# Substitutions in an antibody Fv directed at BTN85_0155

The target was the archaeal UPF0147 protein BTN85_0155, or possibly one domain of it. Its binding site was largely helical, combining exposed aromatic and aliphatic side chains with polar neighbours and adjoining loops.

Target sequence: MSDDEKIEECTNILDKIINDNSIPKNIRRAAKNAKNELLSGEGDLTVRATNAISELNEVNDDPNIPIHARTEIWNAISILEGLTVED

Starting Fv: VH: QVQLVQSGAEVRKPGASVTVSCKTSGYTSGFTVDVWVRQAPGQGLEWMGVIATTNASTYFAQKFKGRVTLTRDTSTSTVFMELSSLRSDDTAIYYCARRTVPSFSEKDGKLEHFWGQGTLVTVSS VL: DIVMTQSPLSLPVTPGEAASISCRSSQSLLRSNGNSLLDWYLQKPGQSPQLLIYLGSNRFTGVPHRFSGSGSGTEFTLKISRVEAEDVGVYYCMQTMKSITFGQGTKVEIK

Computed backbone of the complex, before any changes:
Amino acid sequence: MSDDEKIEECTNILDKIINDNSIPKNIRRAAKNAKNELLSGEGDLTVRATNAISELNEVNDDPNIPIHARTEIWNAISILEGLTVED
Amino acid sequence: QVQLVQSGAEVRKPGASVTVSCKTSGYTSGFTVDVWVRQAPGQGLEWMGVIATTNASTYFAQKFKGRVTLTRDTSTSTVFMELSSLRSDDTAIYYCARRTVPSFSEKDGKLEHFWGQGTLVTVSS
Amino acid sequence: DIVMTQSPLSLPVTPGEAASISCRSSQSLLRSNGNSLLDWYLQKPGQSPQLLIYLGSNRFTGVPHRFSGSGSGTEFTLKISRVEAEDVGVYYCMQTMKSITFGQGTKVEIK
Repeated sequence: MSDDEKIEECTNILDKIINDNSIPKNIRRAAKNAKNELLSGEGDLTVRATNAISELNEVNDDPNIPIHARTEIWNAISILEGLTVED
Repeated sequence: QVQLVQSGAEVRKPGASVTVSCKTSGYTSGFTVDVWVRQAPGQGLEWMGVIATTNASTYFAQKFKGRVTLTRDTSTSTVFMELSSLRSDDTAIYYCARRTVPSFSEKDGKLEHFWGQGTLVTVSS
Repeated sequence: DIVMTQSPLSLPVTPGEAASISCRSSQSLLRSNGNSLLDWYLQKPGQSPQLLIYLGSNRFTGVPHRFSGSGSGTEFTLKISRVEAEDVGVYYCMQTMKSITFGQGTKVEIK
């Protein structure tokens, strides 16, 4: 996948979390912050992806995350890790 | 064609540990997890934990937290489930099951879902 | 934890008859996008479980159209329009809204 395709896939995952009121507010906020970092026009993509990962890691061990959201957060982090690596 | 092949039956005494392996043959696409489930004789299904197949992130059912460990070896495409401090009520068939992550919450035309054949673990004194 | 309650627990059927299995959750399984996080599995005698229906109503690949799922929120139904001999086994509902929990199972058998 291209970087643009990875960004689109990651933001789609994060939007599912952001817009799901069944997910606790702190988890939805972390997803929103990660999306904002990734889509900001400020800094290199590698830095933005690293910052997005940091936002998601803030909540990654929260016992209140529903399974479907937890596994999607893992998916999003995996995509973002692919954006932190240069050829 | 994906297959999940589990290790053979085990007999253990109370207080011991057991490891069940789950080896994947074939290629899986997308982001997947392996879900571990057990079934005591004559009983229903009970979830134990889940591991991401690509980055080894784990999450465990509260009942098993502290006694179960999930790990993987990417060079052999194998996931290992270790259950420690065994009791007689841990006697069960243990299953691994692989599933594409988006399919937990979205319709997905690429839903992949496969089960291992099960591994009987018997705990007796 | 979300408790999943199935009824009936035992369901003897004659081949060719319709069958209906209920599943009720102690909390809503409905996401705000309209999907309910409820799957149906069949475990045939001596076999591993197999997925039939996911997200309340979607048939998994290869599942015959005689199987249908319906319901939303807290109340769900699996129907088999014409039971065949190979449909015997134990049917489980499963939720993934919080941890993972299964119903107790409904044993479908030929009478």

All structures and binding outcomes were predicted by modelling; none was measured. Numbering is sequential along each chain, not by an antibody scheme. Binder residues carry VH or VL, and unprefixed residues belong to the target.

Initially, VH Phe31, VH Val33, VH Val50, VH Ala52, VH Ser57 and VH Tyr59 surrounded the target's Trp74. His68 lay against CDR-H3 and CDR-L1, Ile67 met VH Trp47 and VH Tyr59, and Asp20 formed a salt bridge with VL Arg31.

## VH F31H + VL S32R

Predicted binding after VH F31H + VL S32R fell far below that of the starting design. VH Phe31 had rested against Trp74, Asn75 and Ser78, while VL Ser32 had grazed Asn19, Asp20 and Asn21. The variant could not be placed reliably, so either the more polar ring or the bulky arginine could have been responsible.

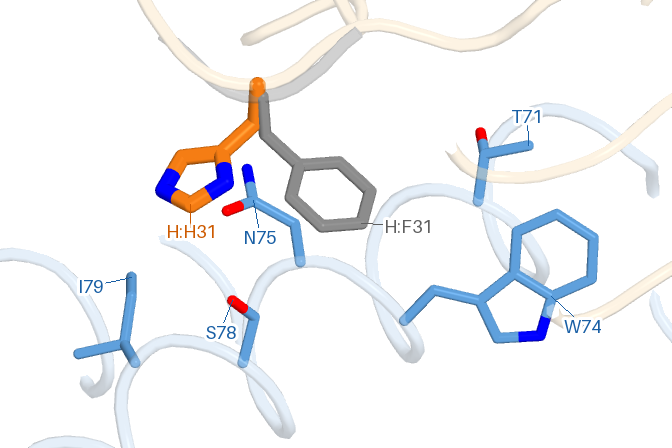
VH F31H overlaid on the earlier pose near Trp74, Asn75 and Ser78, with the old side chain gray, the new one orange and target residues blue. Here and below, any dashes link polar atoms that lie close in one sampled model; the text counts only contacts that most of the models share.

## VL S99G

Compared with the starting design, VL S99G gave looser modelled binding. Serine and glycine alike only brushed Ile67. VL Thr96 gained a backbone hydrogen bond with Ile67 and VL Met97 met Pro66, so the contacts did not explain the loss. Glycine may have made CDR-L3 too flexible.

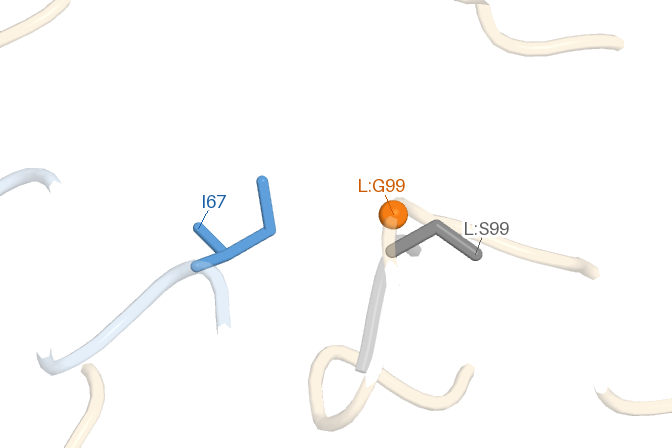
VL S99G beside the target's Ile67.

## VH V101R + VH F104Y

For VH V101R + VH F104Y, the prediction was far worse. VH Val101 had packed against Thr71 and Glu72, and VH Phe104 against His68. Although arginine might in principle pair with Glu72, no dependable pose emerged. Larger, more polar side chains may have fitted poorly here.

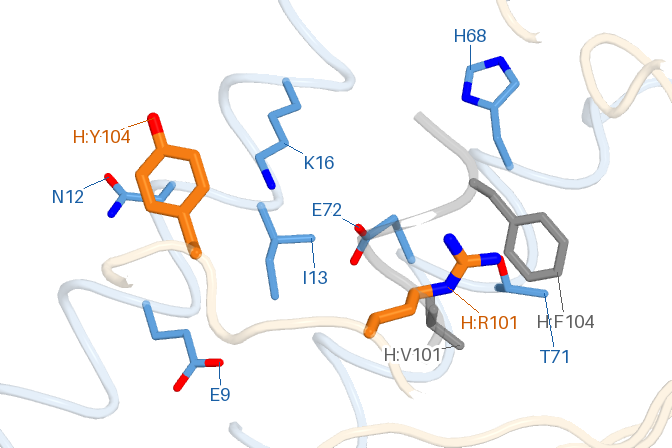
VH V101R + VH F104Y overlaid on the earlier pose near Lys16, His68, Thr71 and Glu72.

## VL S32F + VL K98H

The computed verdict on VL S32F + VL K98H was a large loss. Two marginal contacts became closer ones: VL Phe32 lay against Asn19 and Asp20, and VL His98 against Pro66, where the lysine had only skimmed Ile67. Covering a carboxylate with a nonpolar ring can be costly, though neither substitution was tested alone.

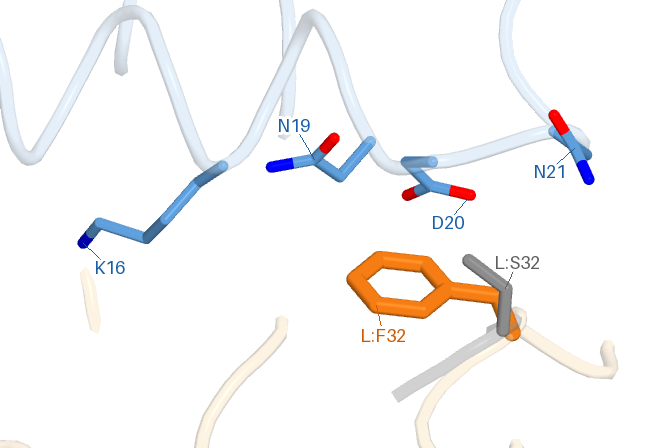
VL S32F beside Asn19, Asp20 and Asn21.

## VH F31Y + VL S32A

VH F31Y + VL S32A was expected to weaken the complex greatly. VH Tyr31 kept the phenylalanine's packing partners and added a hydrogen bond to the Trp74 backbone. VL Ala32 remained peripheral, and VL Thr96 reached Ile67. These contacts offered no clear reason for the loss, and the starting design remained the current lead.

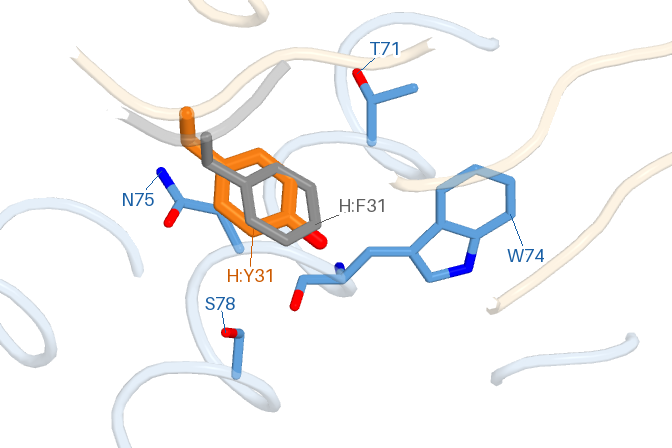
VH F31Y beside Trp74, Asn75 and Ser78.

## VH S57F + VL M97F

Predicted binding improved after VH S57F + VL M97F, and this variant became the current lead. VH Phe57 reached Ile77 as well as Trp74, the serine's only partner. VL Phe97 packed against His68, which methionine had scarcely touched, and VL Lys98 gained a backbone hydrogen bond with Ile67.

Fuller nonpolar coverage plausibly outweighed the packing lost between VH Val33 and Trp74, VH Val101 and Glu72, and VH Phe104 and His68. The credit belonged to the pair.

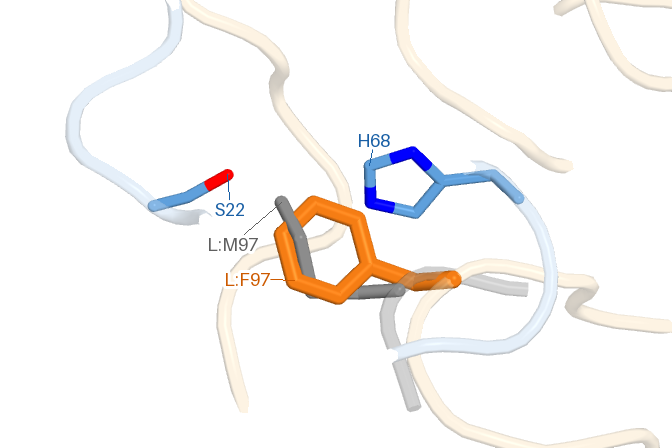
VL M97F beside Ser22 and His68.

## VH V33I + VH T54K

Against the current lead, VH V33I + VH T54K produced much looser modelled binding. Neither position engaged the target firmly before or after. Elsewhere, VH Phe104 gained Ile17 and His68, but VL Phe97 left His68, and Ile67 lost both its packing with VH Trp47 and its backbone bond with VL Lys98. The damage may therefore have been indirect.

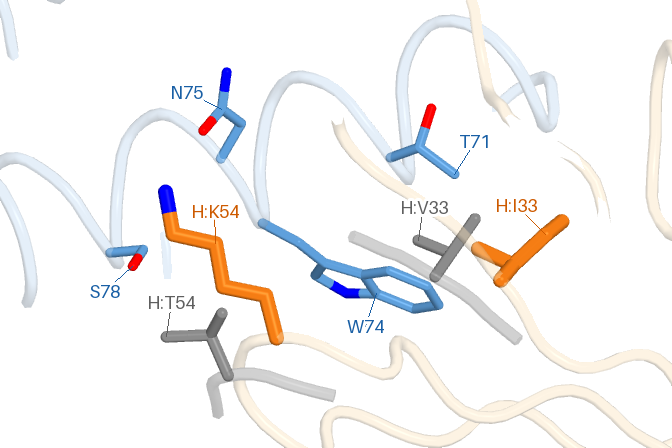
VH V33I + VH T54K near Thr71, Trp74, Asn75 and Ser78.

## VL R31I

For VL R31I, the prediction was better, and the substitution was carried forward. Arginine had formed salt bridges with Asp20 and Glu72 and had both hydrogen-bonded to and packed against His68. Isoleucine kept only the His68 packing. Salt bridges must repay the cost of desolvating charges and ordering a long side chain, so a compact nonpolar residue may have covered the histidine more cheaply.

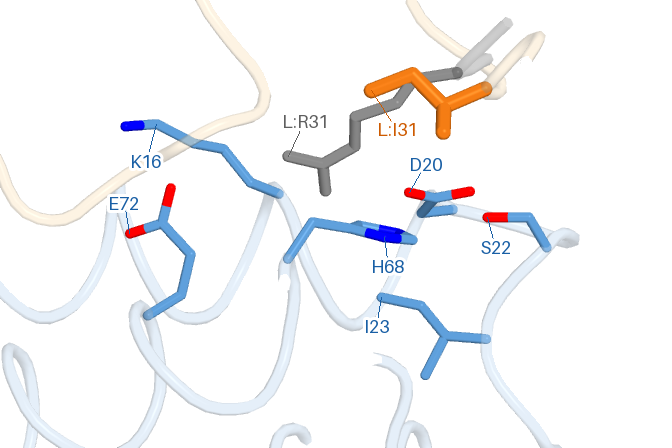
VL R31I among Asp20, His68 and Glu72.

## VH T54E

The computed verdict on VH T54E was essentially no change, and it was not retained. Glutamate hydrogen-bonded to Ser78, which threonine had only grazed, and VH Tyr59 regained Ile67. The new bond probably did little more than replace bonds to water.

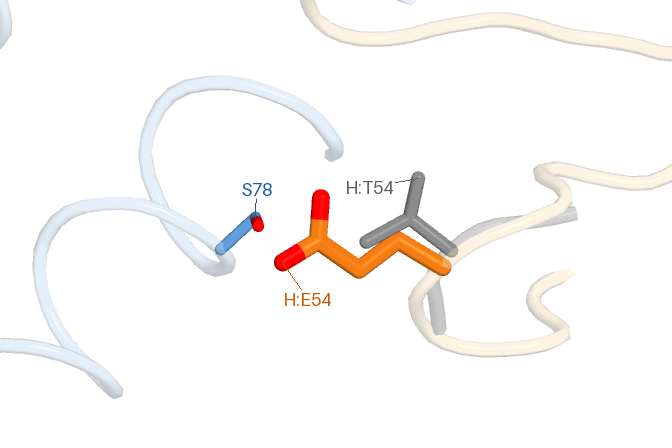
VH T54E beside the target's Ser78.

## VH F57L + VL L37R

VH F57L + VL L37R was expected to weaken the complex substantially. VH Phe57 had spanned Asn60, Trp74 and Ile77, whereas leucine reached only Trp74. VL Arg37 still lay against His68 but brought a charge to a formerly nonpolar position. VH Phe104 gained Lys16, while VL Lys98 lost its backbone bond with Ile67. Both reduced coverage and added charge could have contributed.

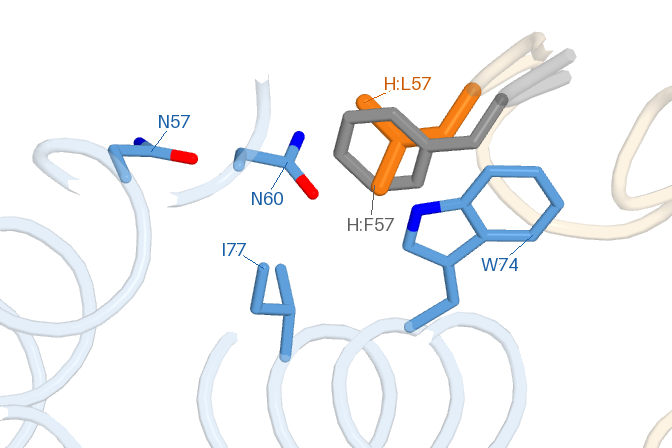
VH F57L near Asn60, Trp74 and Ile77.

## VH Y59G + VL I100F

Predicted binding dropped sharply after VH Y59G + VL I100F. VH Tyr59 had covered Arg70 and Trp74, and VL Ile100 had contacted Ile67. No trustworthy pose was found. Glycine presumably removed a wall beside Trp74, while phenylalanine may have crowded Ile67.

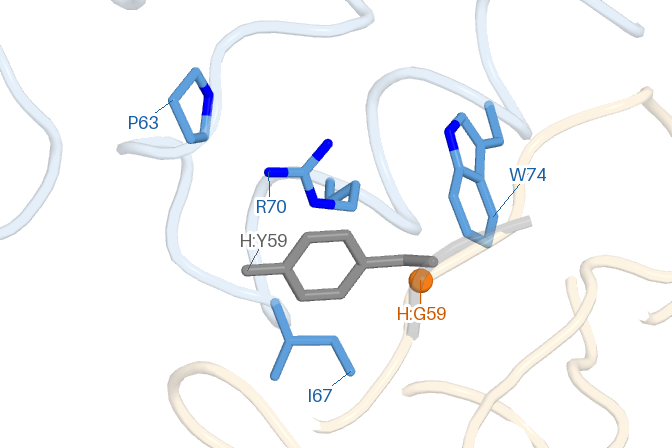
VH Y59G overlaid on the earlier pose near Ile67, Arg70 and Trp74.

## VH F31Y + VL S99V

Relative to the current lead, VH F31Y + VL S99V gave far looser modelled binding. The pose shifted: VH Tyr31 hydrogen-bonded to Glu9 and kept Asn75 but left Trp74 and Ser78, while VL position 99 grazed Pro63 instead of Ile67. New contacts formed with Ser78, His68 and Glu72, yet Ile67 lost VH Trp47 and VL Lys98, and Asn60 lost VH Phe57. Tyrosine had now featured in two large losses at VH position 31, casting suspicion on its hydroxyl without isolating it.

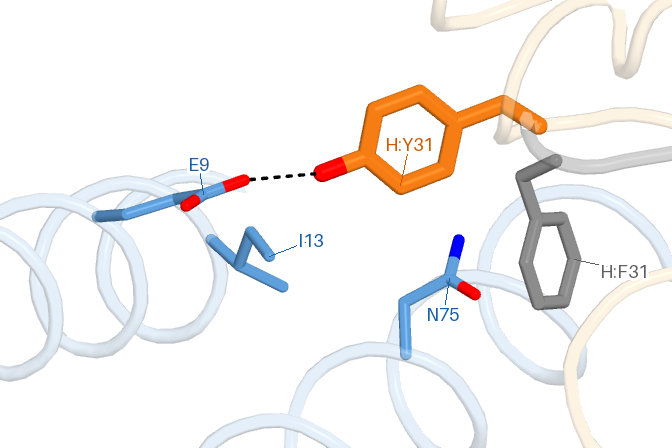
VH F31Y near Glu9, Ile13 and Asn75, with the earlier binder overlaid on the new pose.

## VH F57W

For VH F57W, the prediction was worse. Tryptophan retained Asn60 and Trp74 but lost Ile77. The larger ring thus reached fewer partners, suggesting that phenylalanine's shape suited this patch better.

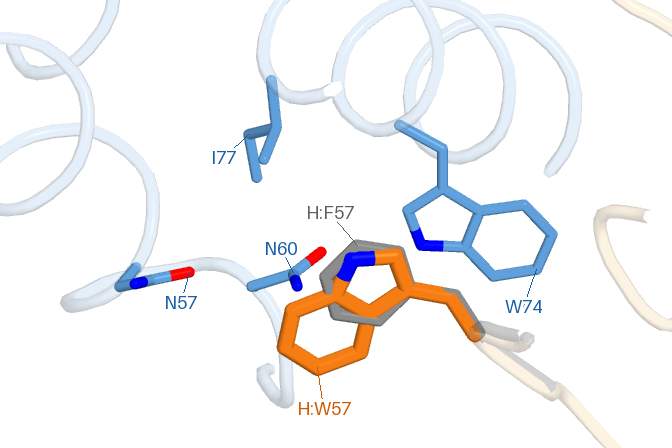
VH F57W near Asn60, Trp74 and Ile77.

## VH V50I + VL F97L

The computed verdict on VH V50I + VL F97L was a gain, making it the current lead. VH Ile50 met Trp74 as valine had, with one more carbon. VL Leu97 gave up the phenylalanine's contacts with Ser22 and His68 but preserved its backbone hydrogen bond with Ile67. VH Tyr59 recovered Ile67 and VH Phe104 recovered His68, while VH Trp47 and VL Lys98 released Ile67. Snugger filling beside Trp74, more room around His68, or both could have explained the gain.

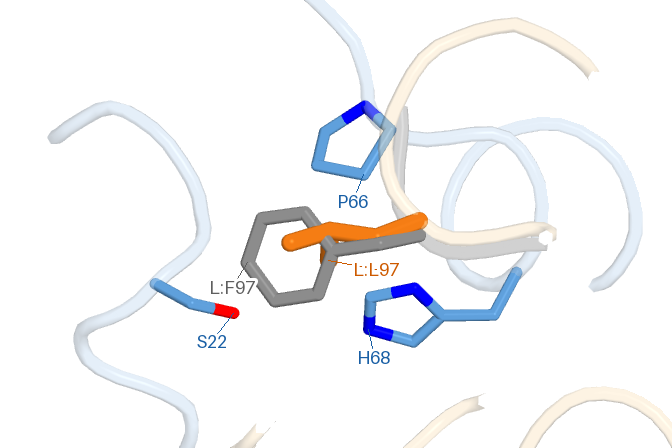
VL F97L near Ser22, Pro66 and His68.

## VH P102M

VH P102M was expected to weaken the complex severely. Proline had merely brushed Glu72, and methionine merely brushed His68. Farther away, however, VH Phe31 and VH Val33 both lost Trp74, and the former also lost Ser78. New contacts with Thr71, Asp20 and Pro66 did not compensate. Proline probably served by holding CDR-H3 in shape.

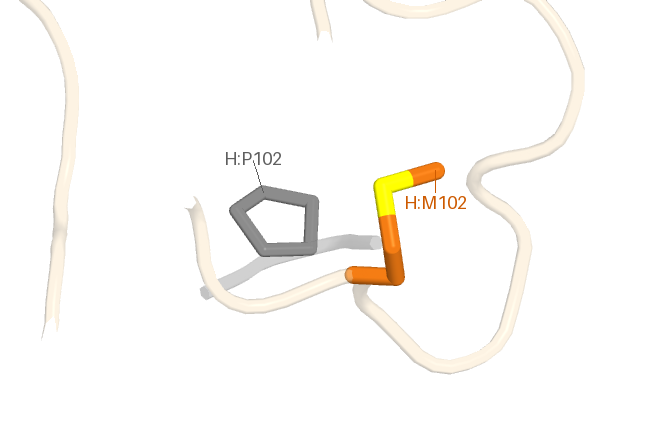
VH P102M, with the earlier binder overlaid on the new pose and no target residue near enough to draw.

## VH F104Y

Compared with the current lead, VH F104Y produced much looser predicted binding. Phenylalanine had packed against His68, whereas tyrosine left it and made only glancing contact with Ile13 and Glu72. The hydroxyl's need for space and a polar partner may have displaced the ring.

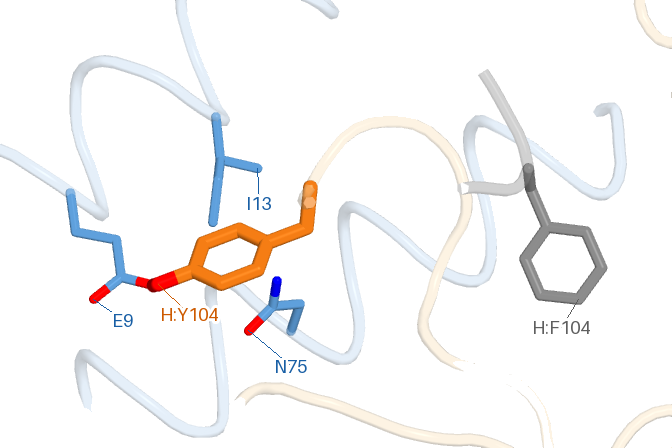
VH F104Y near Glu9, Ile13 and Asn75, with the earlier binder overlaid on the new pose.

## VH V101N + VH F104S

For VH V101N + VH F104S, the prediction was far worse. VH Asn101 replaced valine's packing against Thr71 and Glu72 with hydrogen bonds, and VH Ser104 still touched His68 but offered less surface. VH Val33 lost Trp74, and VL Ser32 lost a hydrogen bond to the Asn21 backbone. Polar contacts were apparently a poor exchange for nonpolar packing.

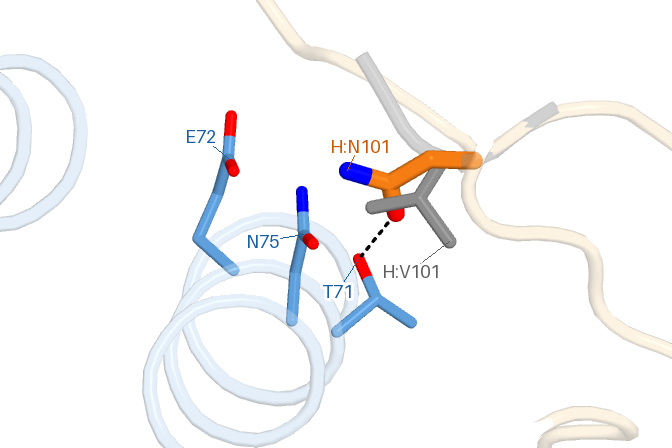
VH V101N beside Thr71, Glu72 and Asn75.

## The resulting design

The best design combined VH V50I + VH S57F + VL R31I + VL M97L, the last reached by way of phenylalanine. It was predicted to bind far better than the start, with a confidently modelled interface.

Final Fv: VH: QVQLVQSGAEVRKPGASVTVSCKTSGYTSGFTVDVWVRQAPGQGLEWMGIIATTNAFTYFAQKFKGRVTLTRDTSTSTVFMELSSLRSDDTAIYYCARRTVPSFSEKDGKLEHFWGQGTLVTVSS VL: DIVMTQSPLSLPVTPGEAASISCRSSQSLLISNGNSLLDWYLQKPGQSPQLLIYLGSNRFTGVPHRFSGSGSGTEFTLKISRVEAEDVGVYYCMQTLKSITFGQGTKVEIK

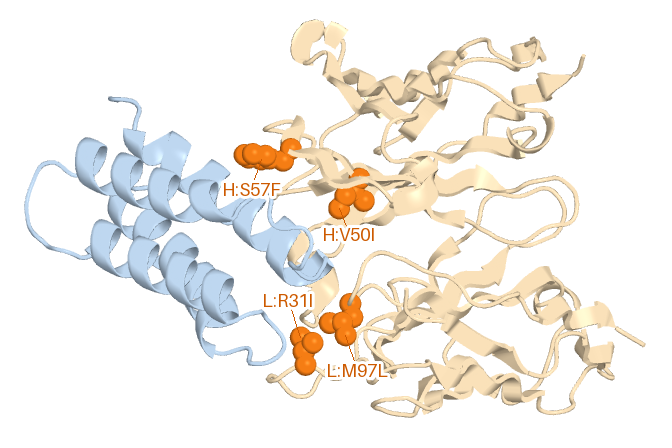
The whole final complex, with the target pale blue, the binder pale orange and side chains that differ from the start as orange spheres.

## What the target asked of a binder

The predictions favored a close, largely nonpolar enclosure of Trp74: aromatic VH Phe31, VH Phe57 and VH Tyr59, together with aliphatic VH Val33, VH Ile50 and VH Ala52. At VH position 57, only phenylalanine among the residues tried also reached Ile77.

Around His68, they favored uncharged packing from VL Ile31, VL Leu37 and VH Phe104, with VH Val101 against Thr71 and Glu72 and VH Pro102 preserved in the loop. Polar contacts completed the model. VL Leu97 bonded backbone to backbone with Ile67, VH Asn55 bonded to the Trp74 backbone, VL Ser32 bonded to Asp20 and Asn21, and VH Glu106 paired with Lys16.

Single substitutions argued against tryptophan at VH 57, methionine at VH 102, tyrosine at VH 104 and glycine at VL 99. Paired substitutions argued, less specifically, against more polar residues at VH 31, VH 101 and VL 37, bulky ones at VL 32, and removal of the VH Tyr59 ring. Overall, the predictions favored well-fitted nonpolar surface over added bulk, hydrogen bonds or salt bridges.